A phenylalanine on a strand of the target lies at the heart of this site, with two leucines and a phenylalanine from a nanobody gathered around it. The target is IscA, an iron-binding protein of Fe-S cluster assembly from Lentzea. Every structure and outcome here reflects a computed view of the interface, not a laboratory measurement.

Target sequence: MLEMTPVAADVIRRLVEGESPSAGLRLDFADGDLRVTRADGPEEGDEVVTGRFGERVFVAPGSADYLDDKVLDARTDRDGTPVFGVSRR

Starting nanobody: QLQLQESGPGLVKPSETLSLTCTVSGGSISKDLLPWGWIRQPPGKGLEWIGHINFSGKTNYEPSLENRVTISVDTSKNQFSLKLSSVTAADTAVYYCALMIAFGDVGHRGQGTLVTVSS

Here is the predicted structure of the unmutated complex.
């Protein structure tokens, strides 16, 4: 199952601040490509991964097998600007 | 399906600026939250990360190249670019544009384009 680091969870909360309460990040692996986008809520058939403080990640249909051994992480540079990454455990 | 295509001159003279463009199709630079980046492979060496631009427009560059590198985005053309100034023979490499999936790791990359720095 996809894991999410505390830093990634914090960045998600900041990105969706002031948005719909159901907003989060959507991960879609299709045709050999992973996409990570902002979403207002889950689409039909999405699996929802919820963080400790209500952060939401939506896993598109057919993406769970690819993401099963992955970690959603984020880093901040020295200016505080976030960068997401997805890596194997 | 995501496709990335590098374009630009294959021959650049020493001290001049290397300039490449990556055209993205099957995806959108403005919508993806993973960074868009440039990597290169000098002859007989491994892949080297040059830099990337994230969804907020912030750039991060390899420290040894920082003074010479500019990465920029043209969202209206769905393109991003690399400029590397003051080139030397050490900058001869195959250059790839890429969508990054882990900090410095490549998720999807273009076919690559050889740039030779020579008189």
């Amino acid at each position: 199952m996809l894991e999410m680091t505390p830093v990634a969870a914090d960045v998600i909360r900041r990105l969706v601040e002031g948005e719909s309460p159901s907003a989060g990040l959507r991960l879609d692996f299709a045709d050999g490509d992973l996409r990570v986008t902002r979403a207002d809520g889950p689409e039909e058939g999405d699996e929802v991964v919820t963080g400790r403080f209500g952060e939401r990640v939506f896993v598109a249909p057919g993406s769970a097998d690819y993401l099963d051994d992955k970690v959603l992480d984020a880093r901040t540079d020295r200016d505080g600007t976030p960068v997401f990454g997805v890596s194997r455990r | 399906q995501l496709q990335l295509q590098e374009s630009g001159p294959g021959l650049v003279k020493p001290s001049e600026t290397l300039s490449l463009t990556c055209t993205v199709s099957g995806g959108s630079i403005s919508k993806d939250l993973l960074p868009w980046g440039w990597i290169r492979q000098p002859p007989g060496k491994g892949l080297e990360w040059i830099g990337h631009i994230n969804f907020s427009g912030k750039t991060n560059y390899e420290p040894s190249l920082e003074n010479r590198v500019t990465i920029s985005v043209d969202t209206s053309k769905n393109q991003f670019s690399l400029k590397l100034s003051s080139v030397t023979a050490a900058d001869t490499a195959v250059y790839y544009c890429a969508l990054m999936i882990a900090f410095g790791d490549v998720g999807h990359r273009g076919q690559g384009t050889l740039v030779t720095v020579s008189s």

Residues are numbered sequentially along each chain, not by an antibody scheme, and that central target residue is Phe84. All three binding loops of the nanobody, CDR1, CDR2 and CDR3, touch it. Each variant carries one mutation in the nanobody and is compared with the reference, the best design so far.

How is Ile101Glu, in CDR3, expected to compare with the starting design?

Binding is likely impaired, so the start remains the reference. Ile101 makes a backbone-to-backbone hydrogen bond with target Val86, whereas the glutamate variant cannot be placed reliably. A charge may be unwelcome beside this strand, though there are no dependable new contacts to confirm it.

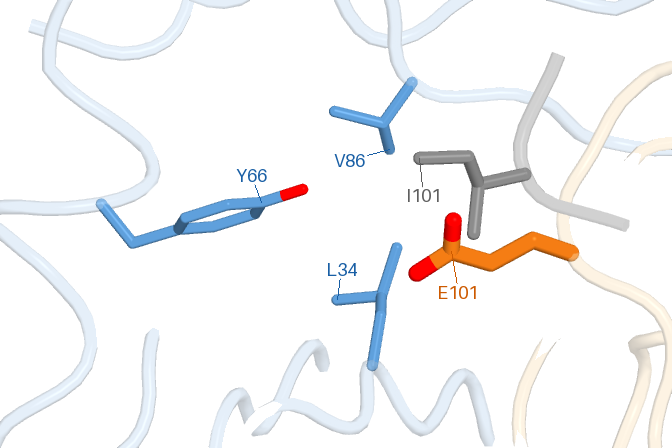
Ile101Glu, with the old side chain gray, the new one orange, and target Leu34, Tyr66 and Val86 blue. Each close-up shows one of several predicted models, with close polar atoms joined by dashes; some don't hold up in repeat predictions, and the text doesn't count them.

Does Phe103Glu, further along CDR3, do anything to binding?

Yes, it is predicted to weaken it greatly. The ring lies across two target strands, touching Asp73, Ala74 and Arg75 on one and Val83, Phe84 and Gly85 on the other. With glutamate, no trustworthy arrangement emerges, probably because a flexible, charged chain cannot replace that broad packing surface.

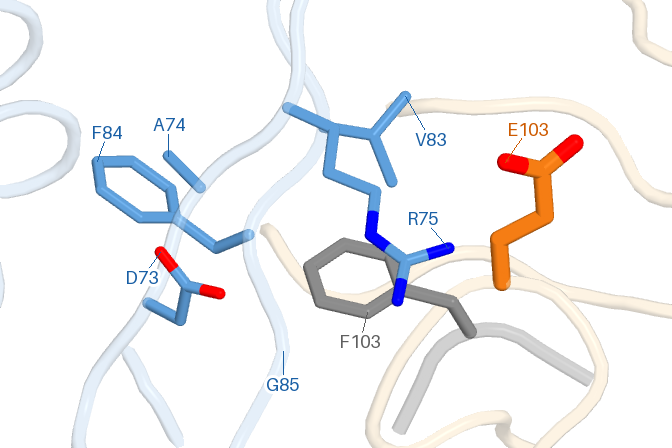
Phe103Glu laid onto the reference's pose, with target Asp73 to Arg75 and Val83 to Gly85.

Does Phe103Gln weaken or strengthen the association?

It weakens it severely in the prediction. Glutamine carries no charge, yet the binder's placement is again uncertain. This suggests that losing the ring across the two strands is damaging in itself.

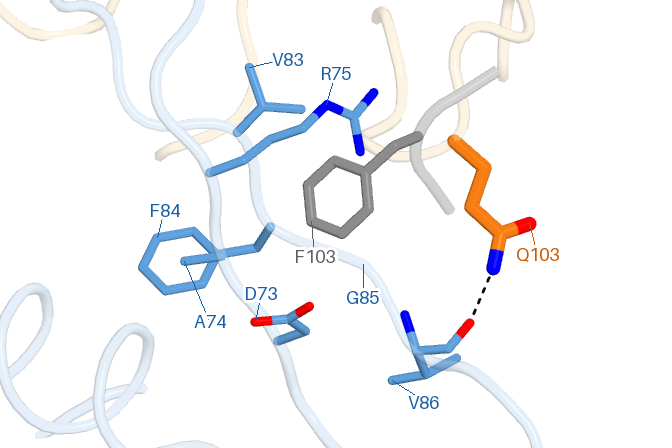
Phe103Gln beside target Asp73 to Arg75 and Val83 to Val86.

What is the expected outcome of Asn60Asp, in CDR2?

Binding is likely improved, and this variant becomes the reference. Asn60 only grazes target Asp77 and Val83, and the aspartate, similar in shape but negatively charged, makes no lasting contact with the target. The contacts do not explain the gain.

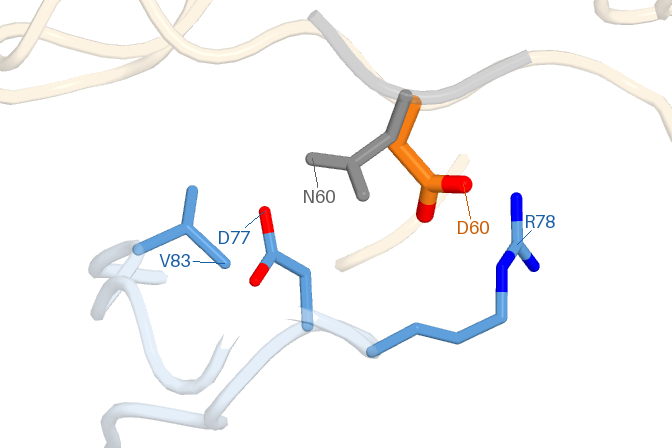
Asn60Asp with target Asp77, Arg78 and Val83.

Does Lys58Ser, also in CDR2, make any difference?

Yes, it strengthens predicted binding and is carried forward. Lysine forms a salt bridge with target Asp79 and rests against Thr81. Serine keeps the Thr81 packing and hydrogen-bonds to both residues, while binder Asn54 gains hydrogen bonds to target Asp77 and Thr81. A short polar side chain seems to let CDR2 fit this loop more closely, outweighing the lost salt bridge.

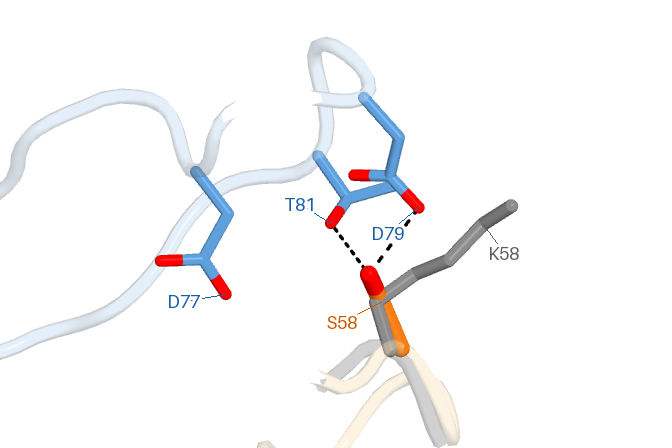
Lys58Ser with target Asp77, Asp79 and Thr81.

Does Phe55Ile loosen or tighten the complex?

It is predicted to loosen it greatly. This CDR2 phenylalanine sits against target Leu15, Pro82 and Phe84, while isoleucine holds no consistent contact. Despite some new contacts elsewhere, binder Asn54 also loses its hydrogen bonds to target Thr81 and Pro82. Being hydrophobic is apparently not enough without the ring's reach.

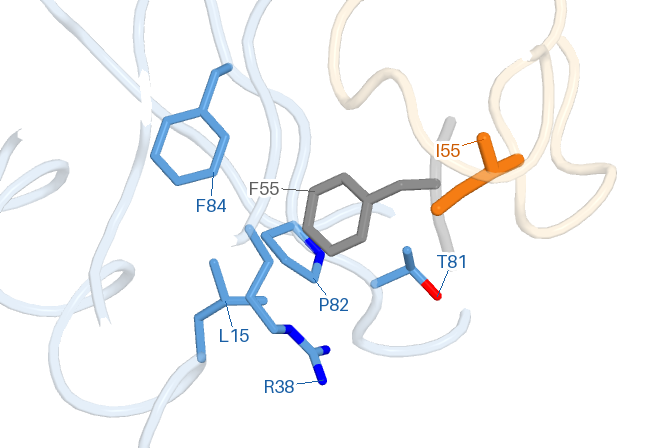
Phe55Ile with target residues including Leu15, Pro82 and Phe84.

How is Ala102Val, in CDR3, expected to fare?

Binding is likely much impaired relative to the reference. Alanine rests against target Ser87, but the valine variant finds no convincing position on the target. Its branched side chain may be too bulky where CDR3 runs alongside the target strand.

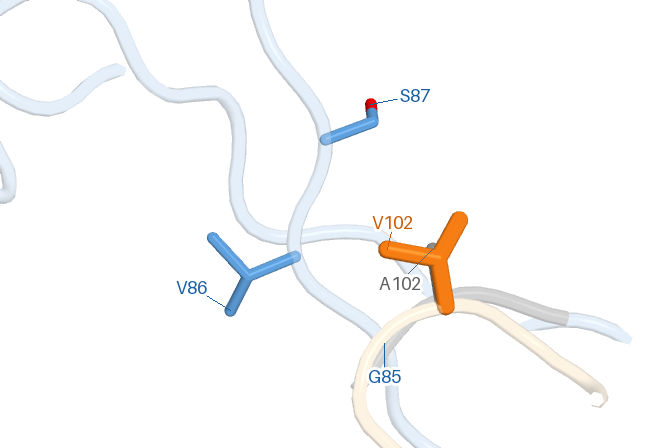
Ala102Val beside target Gly85, Val86 and Ser87.

Does Ala102Gly affect binding at all?

Yes, computed binding strengthens, and Gly102 joins Asp60 and Ser58 in the reference. Glycine gives up the packing against target Ser87 and only brushes Gly85 and Val86, so added contact is not the explanation. Taken with the valine result, this suggests that the position rewards minimal bulk or a freer backbone.

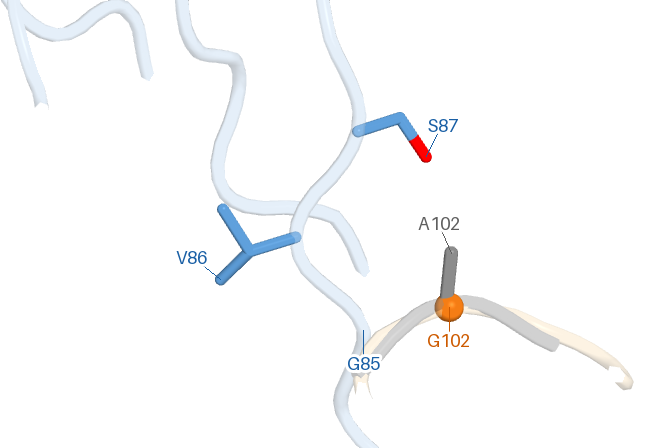
Ala102Gly beside target Gly85, Val86 and Ser87.

Does Pro35Asn, in CDR1, weaken or strengthen the association?

It weakens the modelled association sharply. Proline packs against target Val83, which asparagine hardly reaches. The neighbours rearrange too: binder Leu33 gains a backbone hydrogen bond with target Phe84 but leaves Leu25, and binder Leu34 loses its Phe84 contact. The rigid proline probably both supplies nonpolar contact and positions these leucines.

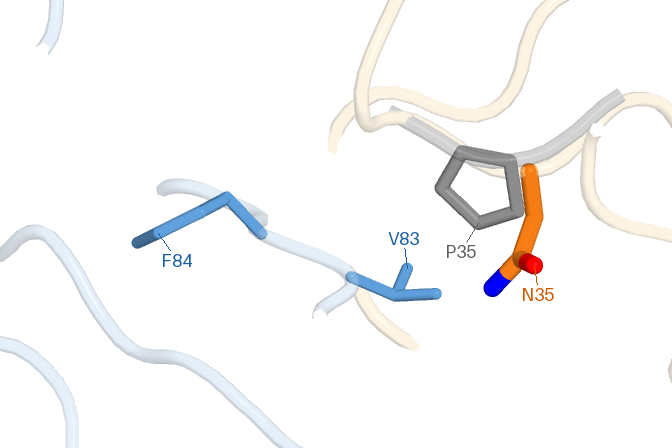
Pro35Asn with target Val83 and Phe84.

What outcome is expected for Ile101Pro?

Binding is likely impaired. In the current reference, Ile101 packs against target Leu34 as well as pairing with the Val86 backbone. Proline keeps the hydrogen bond but loses the packing, and binder Asn54 loses its bond to target Pro82. The binder's own Leu34 now touches target Leu34, apparently without making up the difference.

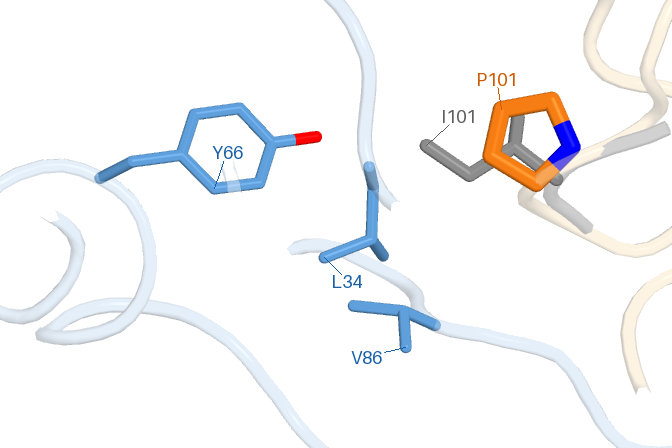
Ile101Pro with target Leu34, Tyr66 and Val86.

Does Phe103Gln do anything to binding when made in the current reference?

Yes, it is again predicted to weaken it greatly. Glutamine makes no persistent contact where the ring covered two target strands. In CDR2, hydrogen bonds from Asn54 to target Thr81 and from Ser58 to target Asp79 also disappear. The mutations kept so far do not appear to make the ring dispensable.

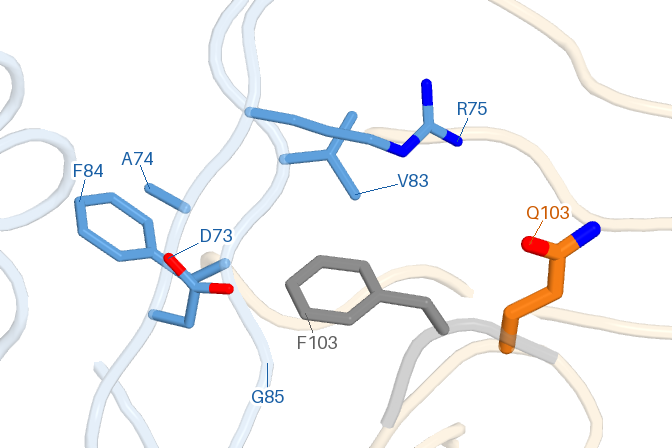
Phe103Gln beside target Asp73 to Arg75 and Val83 to Gly85.

Does Gly104Arg, in CDR3, loosen or tighten the complex?

It tightens it in the prediction and becomes part of the reference. Neither residue touches the target steadily, and the contact changes occur in CDR2. There His52 gains packing against target Asp77, Ser56 meets target Thr81, and Asp60 bonds to the backbone of target Arg78, while binder Asn54 and Ser58 each lose a hydrogen bond. The benefit seems indirect, and its cause is unclear.

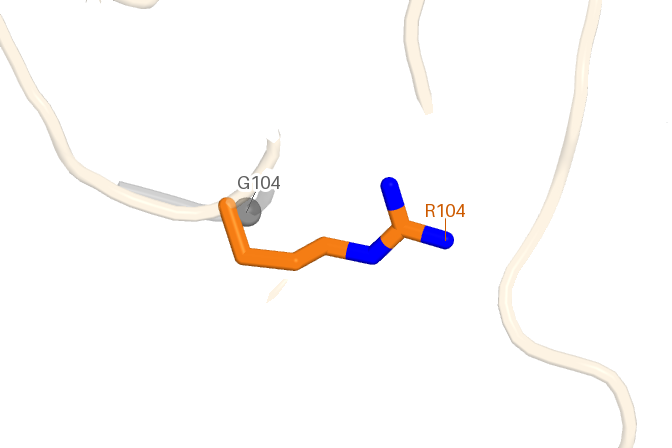
Gly104Arg, with no target residue near enough to be drawn.

How is Leu33Gln, in CDR1, expected to compare with the reference?

Binding is likely far poorer. Leu33 nestles among target Leu25, Val36, Thr37, Arg38 and Phe84, and its backbone pairs with that of Val36. The glutamine variant has no reliable placement. A polar amide is presumably a poor match for this largely hydrophobic patch.

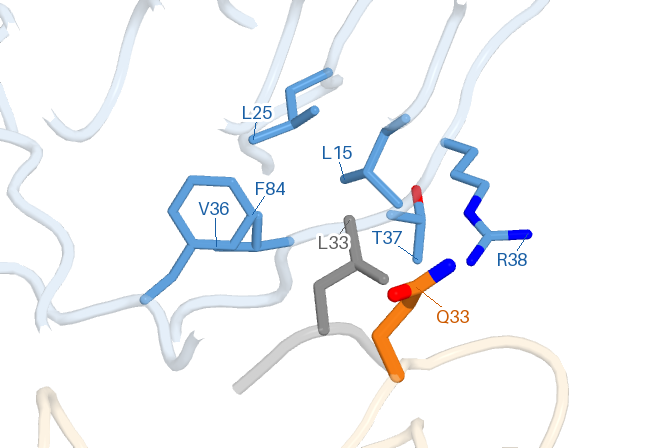
Leu33Gln laid onto the reference's pose, with target residues including Leu25, Val36 and Phe84.

Does Asp60Glu change binding at all?

Yes, it weakens predicted binding. In this reference, Asp60 packs against target Asp77 and Arg78 and bonds to the Arg78 backbone, despite sharing a negative charge with Asp77. The longer glutamate instead forms a salt bridge with target Arg75, and binder His52 loses its hold on Asp77. The new ion pair seems to be worth less than the network it disturbs.

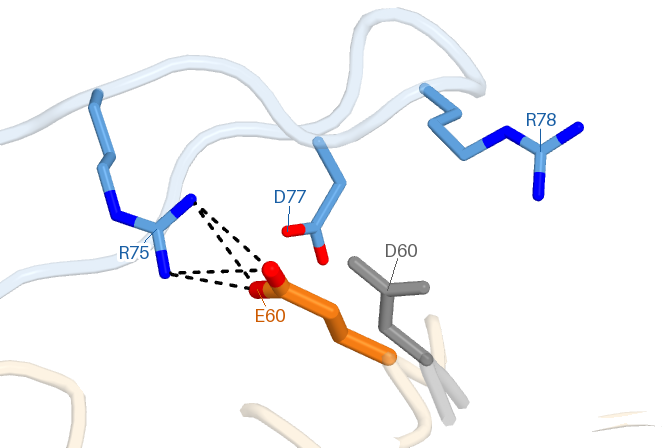
Asp60Glu with target Arg75, Asp77 and Arg78.

Does Ile101Asp weaken or strengthen the association?

It is computed to weaken it greatly. Aspartate touches target Gly85 but loses both the packing against target Leu34 and the backbone bond to Val86. Binder Gly102 makes new backbone hydrogen bonds to target Arg75 and Phe84, which suggests that CDR3 shifts when a short, charged side chain faces a nonpolar spot.

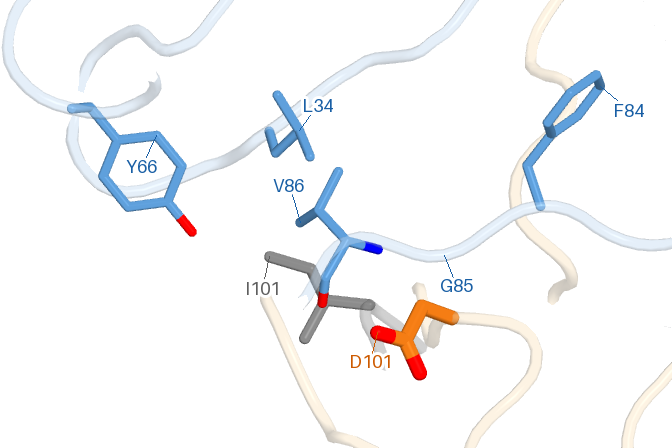
Ile101Asp with target Leu34, Tyr66 and Phe84 to Val86.

What is the expected effect of Ile101Gly?

Binding is likely much impaired. The backbone bond to target Val86 survives, but no side chain remains to meet target Leu34, and CDR2 loses some contacts with target Asp77 and Thr81. Backbone pairing alone appears insufficient. Nonpolar bulk and a restrained backbone may both matter, consistent with the smaller loss for proline.

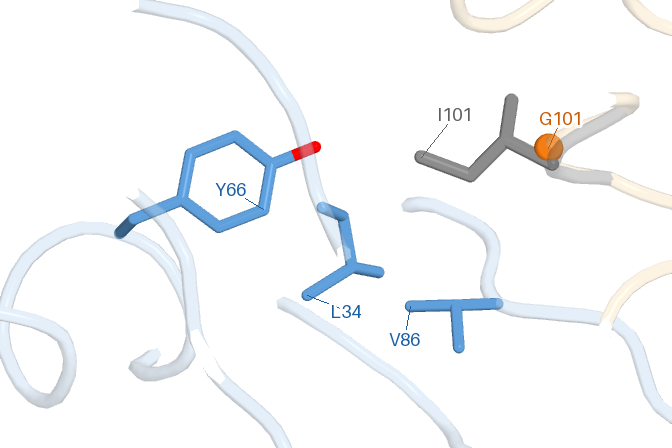
Ile101Gly with target Leu34, Tyr66 and Val86.

Does Ser56His, in CDR2, have any effect on binding?

Yes, it is predicted to weaken it. Serine rests against target Thr81, and histidine touches Pro82 as well, but binder Asp60 loses its hydrogen bond to the backbone of target Arg78. The larger side chain may nudge CDR2 out of its fit, so extra contact need not be a gain.

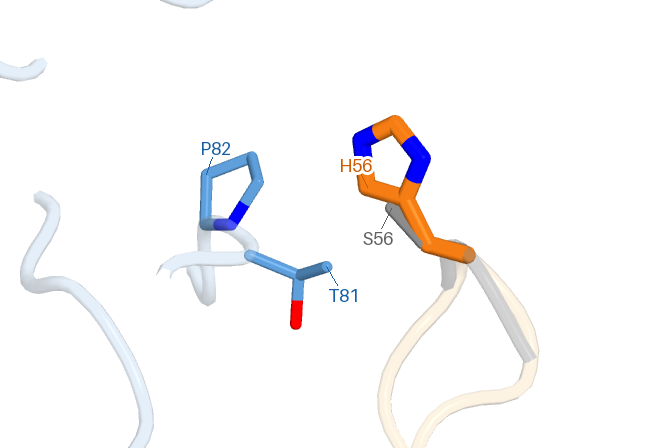
Ser56His with target Thr81 and Pro82.

Does Pro35Ser loosen or tighten the complex?

It loosens the modelled complex greatly. Like asparagine, serine only skims target Val83, and binder Leu33 and Leu34 lose their packing against target Leu25 and Phe84, respectively. The salt bridge from binder Asp32 to target Arg35 goes too. A similar rearrangement with two polar replacements supports the idea that proline holds CDR1 in shape.

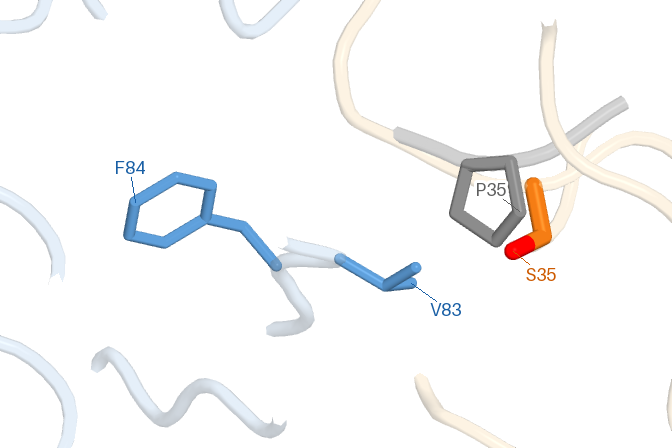
Pro35Ser with target Val83 and Phe84.

How is Phe103Ile expected to fare against the reference?

Binding is likely severely impaired. Of the surface that the ring covers on two target strands, isoleucine reaches only Arg75, and binder Phe55 loses contact with target Phe84. Since charged, polar and aliphatic replacements all fare badly, the ring's broad, flat shape is probably what counts.

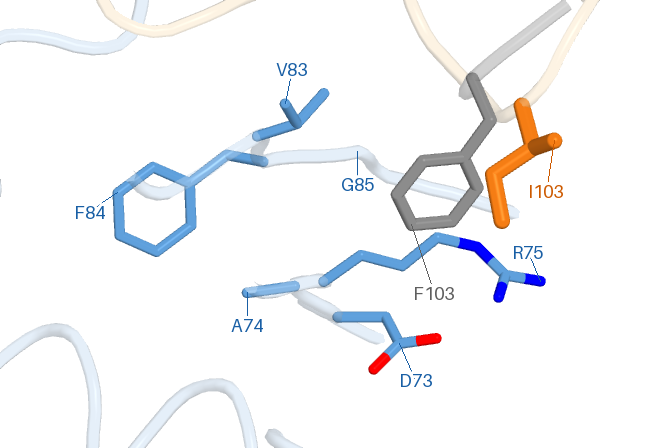
Phe103Ile beside target Asp73 to Arg75 and Val83 to Gly85.

Which design comes out best overall?

It is Lys58Ser/Asn60Asp/Ala102Gly/Gly104Arg, which is predicted to bind far better than the start and has a confidently modelled interface.

Its sequence: QLQLQESGPGLVKPSETLSLTCTVSGGSISKDLLPWGWIRQPPGKGLEWIGHINFSGSTDYEPSLENRVTISVDTSKNQFSLKLSSVTAADTAVYYCALMIGFRDVGHRGQGTLVTVSS

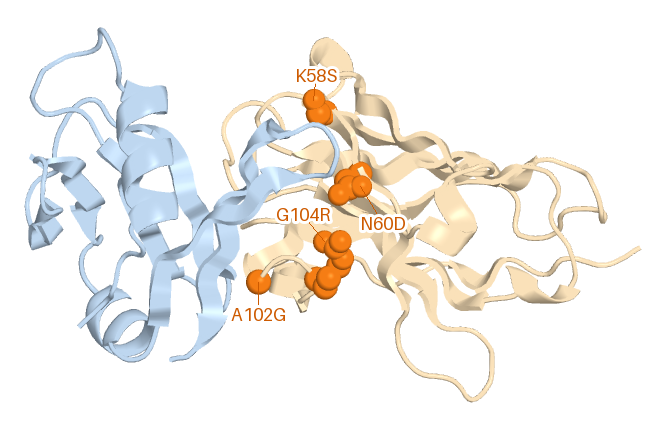
The whole final complex, with the target pale blue, the binder pale orange and the side chains of Lys58Ser/Asn60Asp/Ala102Gly/Gly104Arg as orange spheres.

What does this target want from a binder?

The predictions favor well-shaped hydrophobic side chains around target Phe84. On the binder, that means leucine at 33 against target Leu25 and Val36, proline at 35 against target Val83, and phenylalanines at 55 and 103, one reaching target Leu15 and the other spanning two strands. Isoleucine at binder position 101 adds packing against target Leu34 to backbone pairing with Val86.

Along the target's polar stretch from Asp77 to Thr81, the predictions favor short hydrogen-bonding side chains, with serines at binder positions 56 and 58 and aspartate at 60. In CDR3 they prefer glycine at 102 and arginine at 104, although direct contacts account for neither.

They argue against polar or charged replacements at the hydrophobic positions, isoleucine in place of either ring, glycine or proline at 101, and added bulk at 56 or 102. At 58 and 60, they rank a compact side chain above a longer one that offers a salt bridge.